Changing a minibinder against a DUF2190 family protein

The target is a DUF2190 family protein from Actinomycetes.

Target sequence: MTAFRDGGYDTGVALTDLAAYVVVKRNSDDKVVLATAGTDAIVGVVEKPGKQDALVSYARVNGQGSFKVRTGAAVAKGDELTADAAGTAVVATPGDRVFGVARADAAEHDVVEYEKADRVAA

Starting binder sequence: SSERERRHQRRVLSWARWIGENKAAGMSPEQRRAWATEHIAAAERRIGQLRRMRAAVGRPSAKIEAQLSNHEVLADAFRLLRQ

Predicted starting complex, target first:
């Protein structure tokens, strides 16, 4: 059973294979692709692994609630999160788009729970 | 330091393996190389941006250094995948 009933998830066609908990955006053909920078128009974080050319579900960046994301580097509770070049979460620097705020400490290459956010880091 | 370089290389191998297994597995060799090239470029753009930001801040920033370290690892990981 999904955790969200108020439109907390969206679906799209994956352009490439997508691992669970990676940060995604839409490309010009409206396919779901990895986000690769904090300046990307991040749309969410993948829920279940997606196969190339199949539908994939992602937790939307907008709205309320929490989800989980794979870390590209160590994060601490309260850190603002953005995407790196592999679509994994790193601590935002000024100007990065923030999709979430870490709810716990996590090491690099881990999965951390975050509260949804949608803002630009100061 | 050689300890820092060894850690960098371990991180590079770990990320290249995970990315290859979880993101590039369904690609032809040509698709993988083109895709990896795009991600190298993205990582290099971020590195340049972060270096300019570091220079402008004019004092140490743990957040900037962490993102620099992360993107340097990713650029090397995607270079391995481009082979």
């Amino acid at each position: 059973m999904t955790a969200f009933r108020d439109g907390g998830y969206d679906t799209g066609v994956a352009l490439t294979d997508l691992a669970a908990y990676v940060v995604v955006k839409r490309n010009s053909d409206d396919k779901v692709v990895l986000a690769t920078a904090g300046t990307d128009a991040i749309v969410g974080v993948v829920e279940k692994p997606g196969k190339q050319d199949a539908l994939v579900s992602y937790a939307r960046v907008n709205g309320q609630g929490s989800f989980k994301v794979r870390t590209g580097a160590a994060v601490a509770k309260g850190d603002e999160l953005t995407a790196d070049a592999a679509g994994t979460a790193v601590v935002a620097t000024p100007g990065d788009r923030v999709f979430g705020v870490a709810r716990a400490d996590a090491a690099e290459h881990d999965v951390v729970e975050y509260e949804k956010a949608d803002r630009v880091a100061a | 330091s050689s300890e820092r370089e060894r850690r960098h290389q371990r991180r590079v191998l770990s990320w290249a393996r995970w990315i290859g297994e979880n993101k590039a597995a369904g690609m032809s060799p040509e698709q993988r190389r083109a895709w990896a090239t795009e991600h190298i470029a993205a990582a290099e753009r971020r590195i340049g941006q972060l270096r300019r930001m570091r220079a402008a801040v004019g004092r140490p920033s743990a957040k900037i250094e962490a993102q620099l370290s992360n993107h340097e690892v990713l650029a090397d990981a995607f270079r391995l995948l481009r082979q």

Every structure and every verdict on binding here is computed, not measured.

If we introduce R46F into the starting binder, our first baseline, does predicted binding go down? Yes, it drops sharply. R46, in the binder's second helix, rests against the target's A37 and forms a salt bridge with its D96. Phenylalanine has no charge to offer that aspartate, and the variant cannot be placed on the target with confidence. The charge pair probably matters, though a rigid ring may also fit badly.

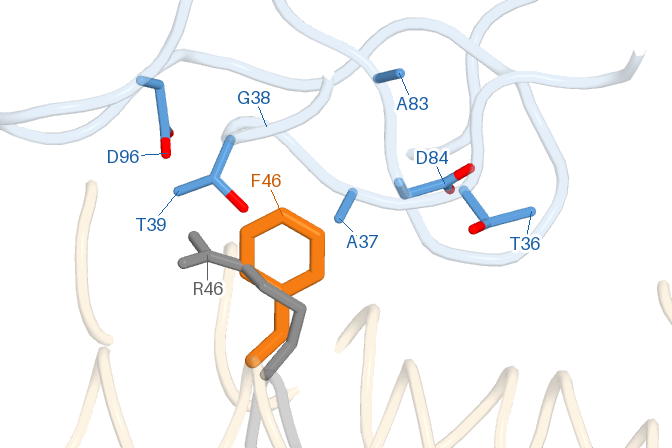
R46F near the target's A37 and D96, with the old side chain in gray, the new one in orange and target residues in blue. Here and below, any dashes link polar atoms that lie close in one sampled model; the text follows the consensus of the predictions, so the two can differ.

Is the L74T variant predicted to be the better binder? No, it is predicted to be far worse. L74, in the third helix, lies against the target's D84, A85 and A86. Threonine is shorter and branches next to the backbone, so it may both fall short of this patch and strain the helix. No reliable bound structure emerges.

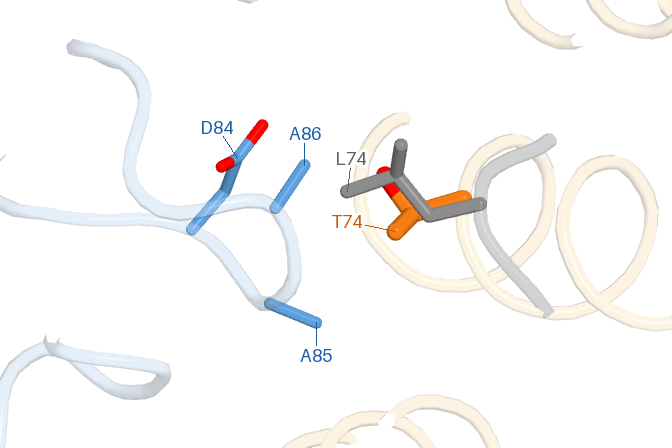
L74T beside the target's D84, A85 and A86.

After the M53Y change, is binding expected to go down? Yes, it goes down. M53, in the second helix, only grazes the target's T93 and P94. Tyrosine packs against both, and the binder's K63 gains a salt bridge to the target's D79. However, the binder's Q67 loses its packing on T93 and its hydrogen bond to D96, while S14 loses its hydrogen bond to the target's H109. The added bulk seems to cost more than it earns.

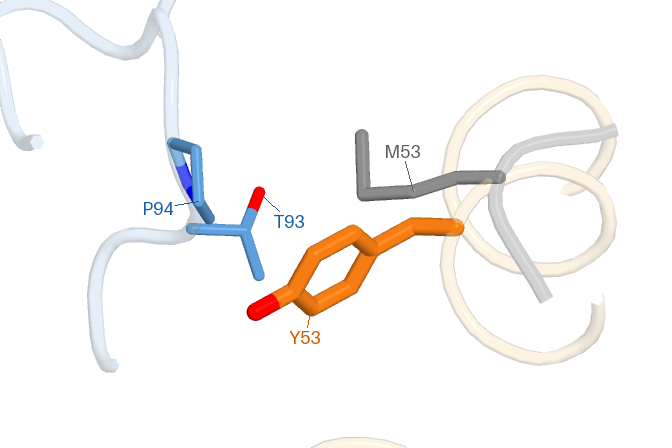
M53Y with the target's T93 and P94.

Any predicted binding penalty from I64V? None, and no bonus either. At this third-helix position, isoleucine and the smaller valine both just brush the target's T93. Elsewhere, the binder's H39 gains contact with the target's L34 and A85, and M53 with T93, without a clear benefit. The starting design remains the baseline.

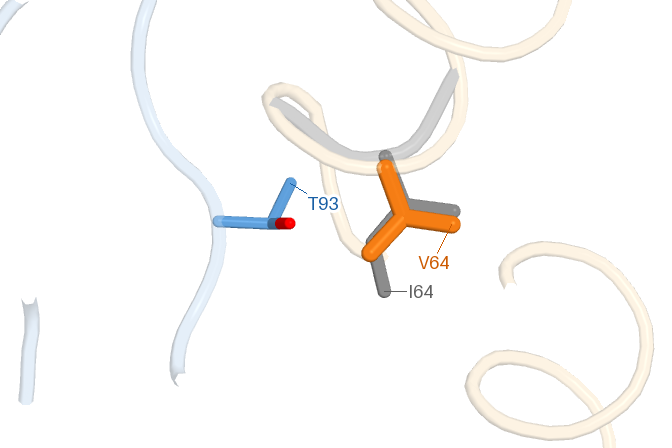
I64V next to the target's T93.

Might the L74P variant be expected to bind more poorly? Yes, much poorer binding is expected. Proline removes the leucine that covers the target's D84 to A86, and it lacks the backbone hydrogen that a helix needs. Either could explain why the variant finds no dependable position on the target.

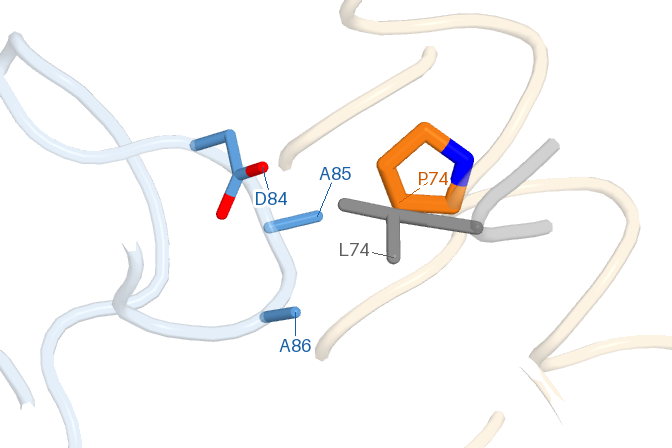
L74P alongside the target's D84, A85 and A86.

So if we introduce H39Y, does predicted binding fall? No, it rises. The binder's H39, in the second helix, makes only glancing contact with the target's L34, T36 and A85. Tyrosine packs properly against L34 and T36, plausibly because its larger ring spans the gap. In the first helix, W18 also gains contact with the target's V22 and T88, and N22 with A19. The H39Y design becomes the baseline.

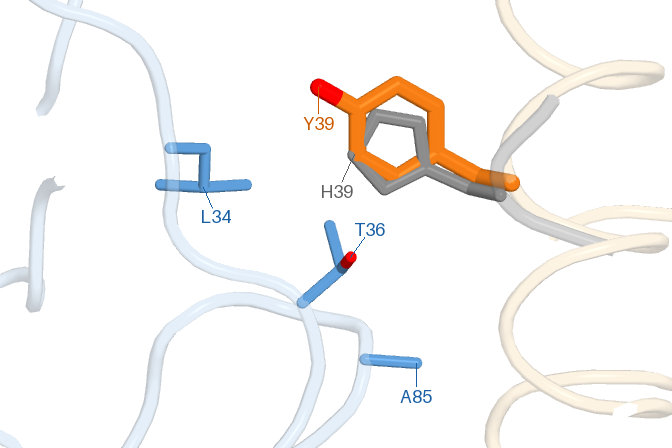
H39Y with the target's L34, T36 and A85.

Is the Q49E variant predicted to bind better than this baseline? No, the prediction is comparable. Glutamine and glutamate alike hardly reach the target's T39 from the second helix, so the new charge has little to act on. The binder's W18 and N22 let go of the target's V22 and A19 at no evident cost, and the baseline stays.

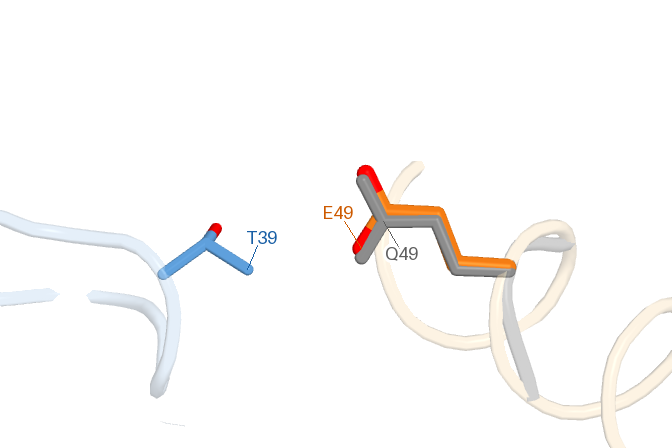
Q49E near the target's T39.

After V57L, does the modelled binding weaken? No, it stays about level. Neither side chain at this second-helix position keeps any steady contact with the target. Other contacts shift, with the binder's R46, for example, trading its packing on the target's A37 for a hydrogen bond to T93. This step is not kept.

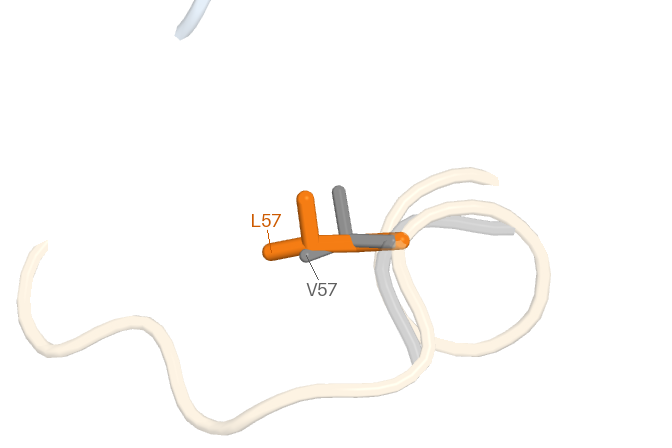
V57L, with no target residue close enough to be drawn.

Does Y39F carry a predicted binding penalty? No, and no bonus either. Phenylalanine is tyrosine without the hydroxyl, and it packs against the target's L34 and T36 just as tyrosine does. That suggests the ring is what counts at binder position 39. The baseline keeps Y39.

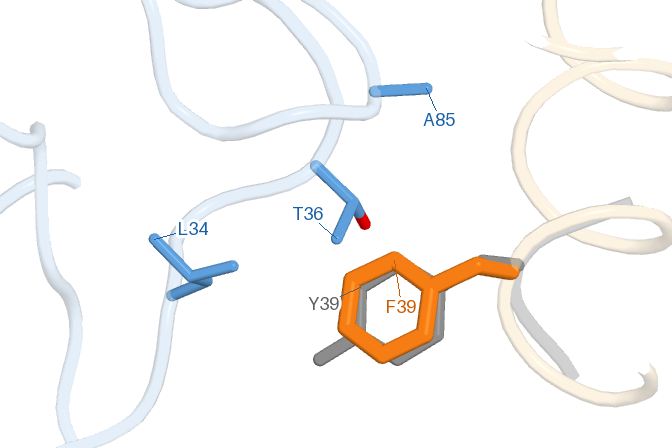
Y39F with the target's L34, T36 and A85.

Might we expect poorer binding from A43E? Yes, far poorer. The binder's A43, in the second helix, only skims the target's A85, yet with glutamate there no convincing complex forms. A likely reading is that the longer side chain lacks room and brings negative charge near the target's D84. A residue that makes little contact can still need to be small.

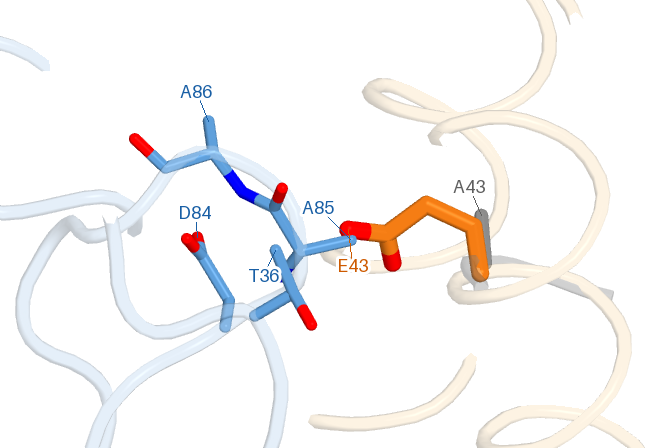
A43E, laid onto the earlier design's pose, with the target's T36, D84, A85 and A86.

If we bring in S14R, does predicted binding go down? No, it holds steady. S14, in the first helix, makes a hydrogen bond to the target's H109, whereas arginine packs against that histidine. The exchange appears roughly even, and no salt bridge forms between the new arginine and the target's nearby E108. The baseline keeps serine.

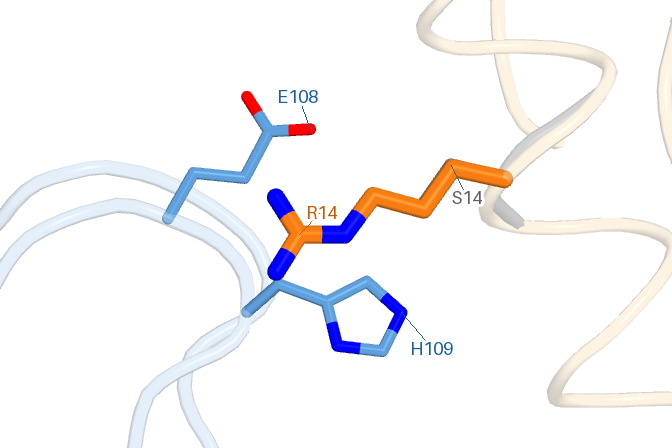
S14R beside the target's E108 and H109.

Is A25P predicted to make a better binder? No, a comparable one. The binder's A25 sits in the loop after the first helix and scarcely meets the target's D17, and the same is true of proline. A loop generally accommodates proline more easily than the middle of a helix does, which may explain the tolerance. The change is not carried forward.

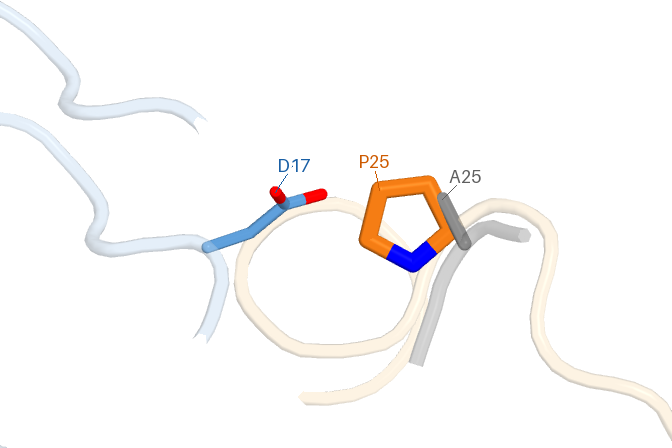
A25P near the target's D17.

After the W15L change, is binding predicted to decline? Yes, steeply. W15, in the first helix, packs against the target's T71, G72, T88, E108 and H109, and also makes a hydrogen bond to E108. Leucine remains hydrophobic, but it has neither the broad ring nor a side-chain hydrogen-bond donor. The variant has no trustworthy bound arrangement, which suggests that tryptophan is an anchor.

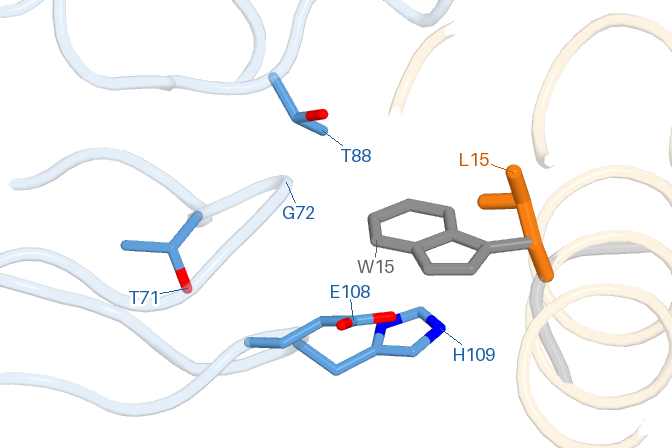
W15L, laid onto the earlier design's pose, with the target's T71, G72, T88, E108 and H109.

Any penalty in predicted binding from Q67S? Yes, a large one. From the third helix, Q67 packs against the target's V90 and T93 and makes hydrogen bonds to the backbone of V91 and to D96. Serine retains only a faint touch on T93. It is polar too, but seems too short to reach the partners that glutamine's amide connects.

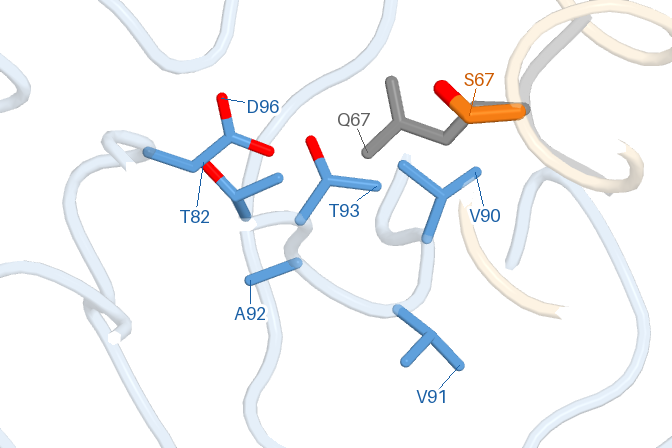
Q67S with the target's V90, V91, T93 and D96.

Might the L74F variant be expected to bind the target less well? Yes, poorer binding is expected. Phenylalanine still packs against the target's D84, A85 and A86, but the binder's W18 loses contact with the target's V22 and T88. The stiff ring may nudge the binder out of its best fit. That is uncertain, since W18 also loses V22 in steps that cost nothing.

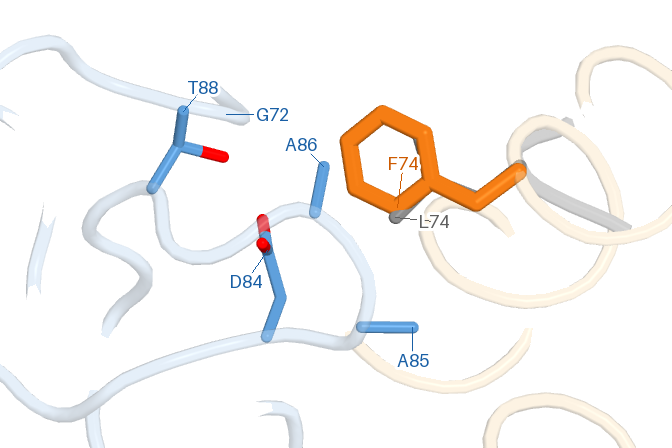
L74F with the target's D84, A85, A86 and T88.

So if we introduce K23M, does predicted binding drop? No, it goes up. The binder's K23, in the first helix, contacts the target's L34 and A86 in the starting design, but in the baseline it merely grazes D17. Methionine settles against the target's D17, L18, A19 and L34, a largely hydrophobic patch that plausibly suits an uncharged, flexible chain. Among other shifts, the binder's M27 gains contact with the target's T16, and A42 with T36. K23M joins H39Y in the baseline.

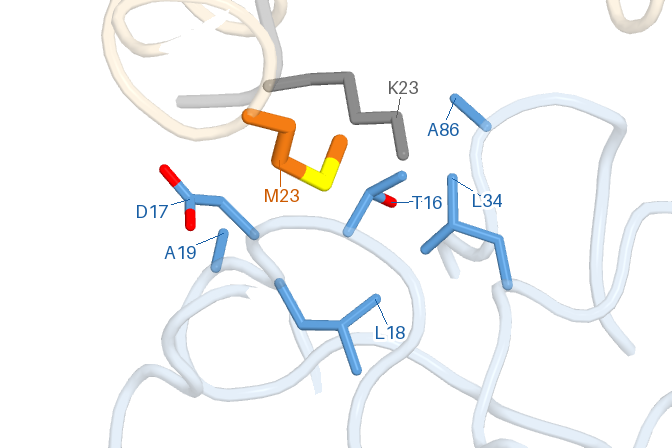
K23M with the target's D17, L18, A19 and L34.

Is the S61D variant predicted to be the stronger binder? No, the two are predicted to be alike. Position 61 lies in the loop between the binder's second and third helices, where neither serine nor aspartate has lasting contact with the target. The rest of the interface is unchanged, and so is the baseline.

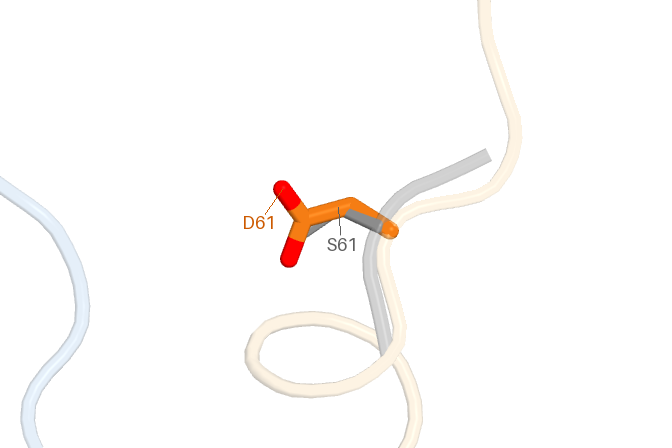
S61D, with no target residue near enough to be shown.

After L74K, is binding expected to go down? No, it stays about level. Lysine keeps leucine's packing on the target's D84 and A86, though not A85, and adds a salt bridge to D84 and a hydrogen bond to the backbone of G72. Meanwhile, the binder's H71 loses its hydrogen bond to the backbone of the target's A85. Lysine's long carbon chain probably stands in for leucine in a way that threonine, proline and phenylalanine cannot. With no net gain, the baseline keeps L74.

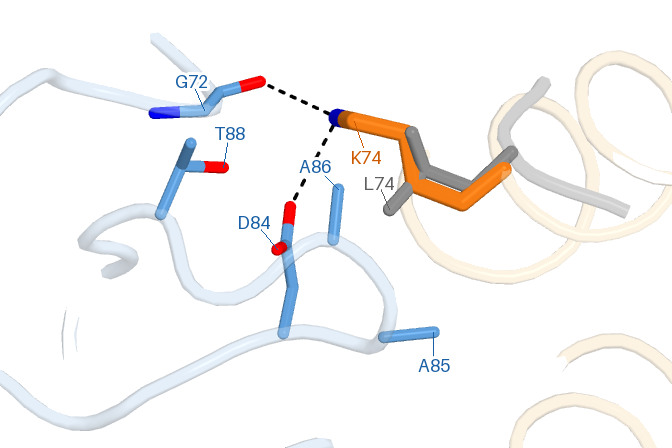
L74K with the target's G72, D84, A85 and A86.

The best design overall carries H39Y and K23M. It is predicted to bind far better than the starting design, and its interface is modelled with confidence.

Final binder sequence: SSERERRHQRRVLSWARWIGENMAAGMSPEQRRAWATEYIAAAERRIGQLRRMRAAVGRPSAKIEAQLSNHEVLADAFRLLRQ

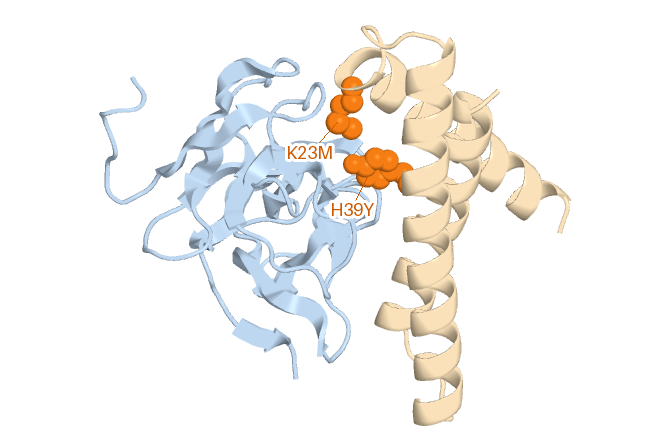
The whole final complex, with the target in pale blue, the binder in pale orange and the side chains that differ from the start as orange spheres.

What does this target want from a binder? The predictions favor keeping the residues that appear to carry the interface. These are tryptophan at binder position 15, for broad packing and a hydrogen bond to the target's E108; arginine at 46, paired with the target's D96; and glutamine at 67, long enough to reach both D96 and the backbone of V91. Position 74 does best with a fairly long, flexible side chain, leucine or lysine, over the target's D84 to A86.

The predicted gains come from turning light contact into close packing around the target's L34. An aromatic ring, tyrosine or phenylalanine, suits binder position 39, and methionine suits 23. The substitutions tried at 14, 25, 49, 57, 61 and 64 make little difference.

The predictions argue against shortening the side chains at 15 and 67, replacing the charge at 46 with a ring, and putting threonine, proline or phenylalanine at 74. They also disfavor glutamate in place of the small alanine at 43, and tyrosine at 53, where extra packing comes with the loss of hydrogen bonds elsewhere.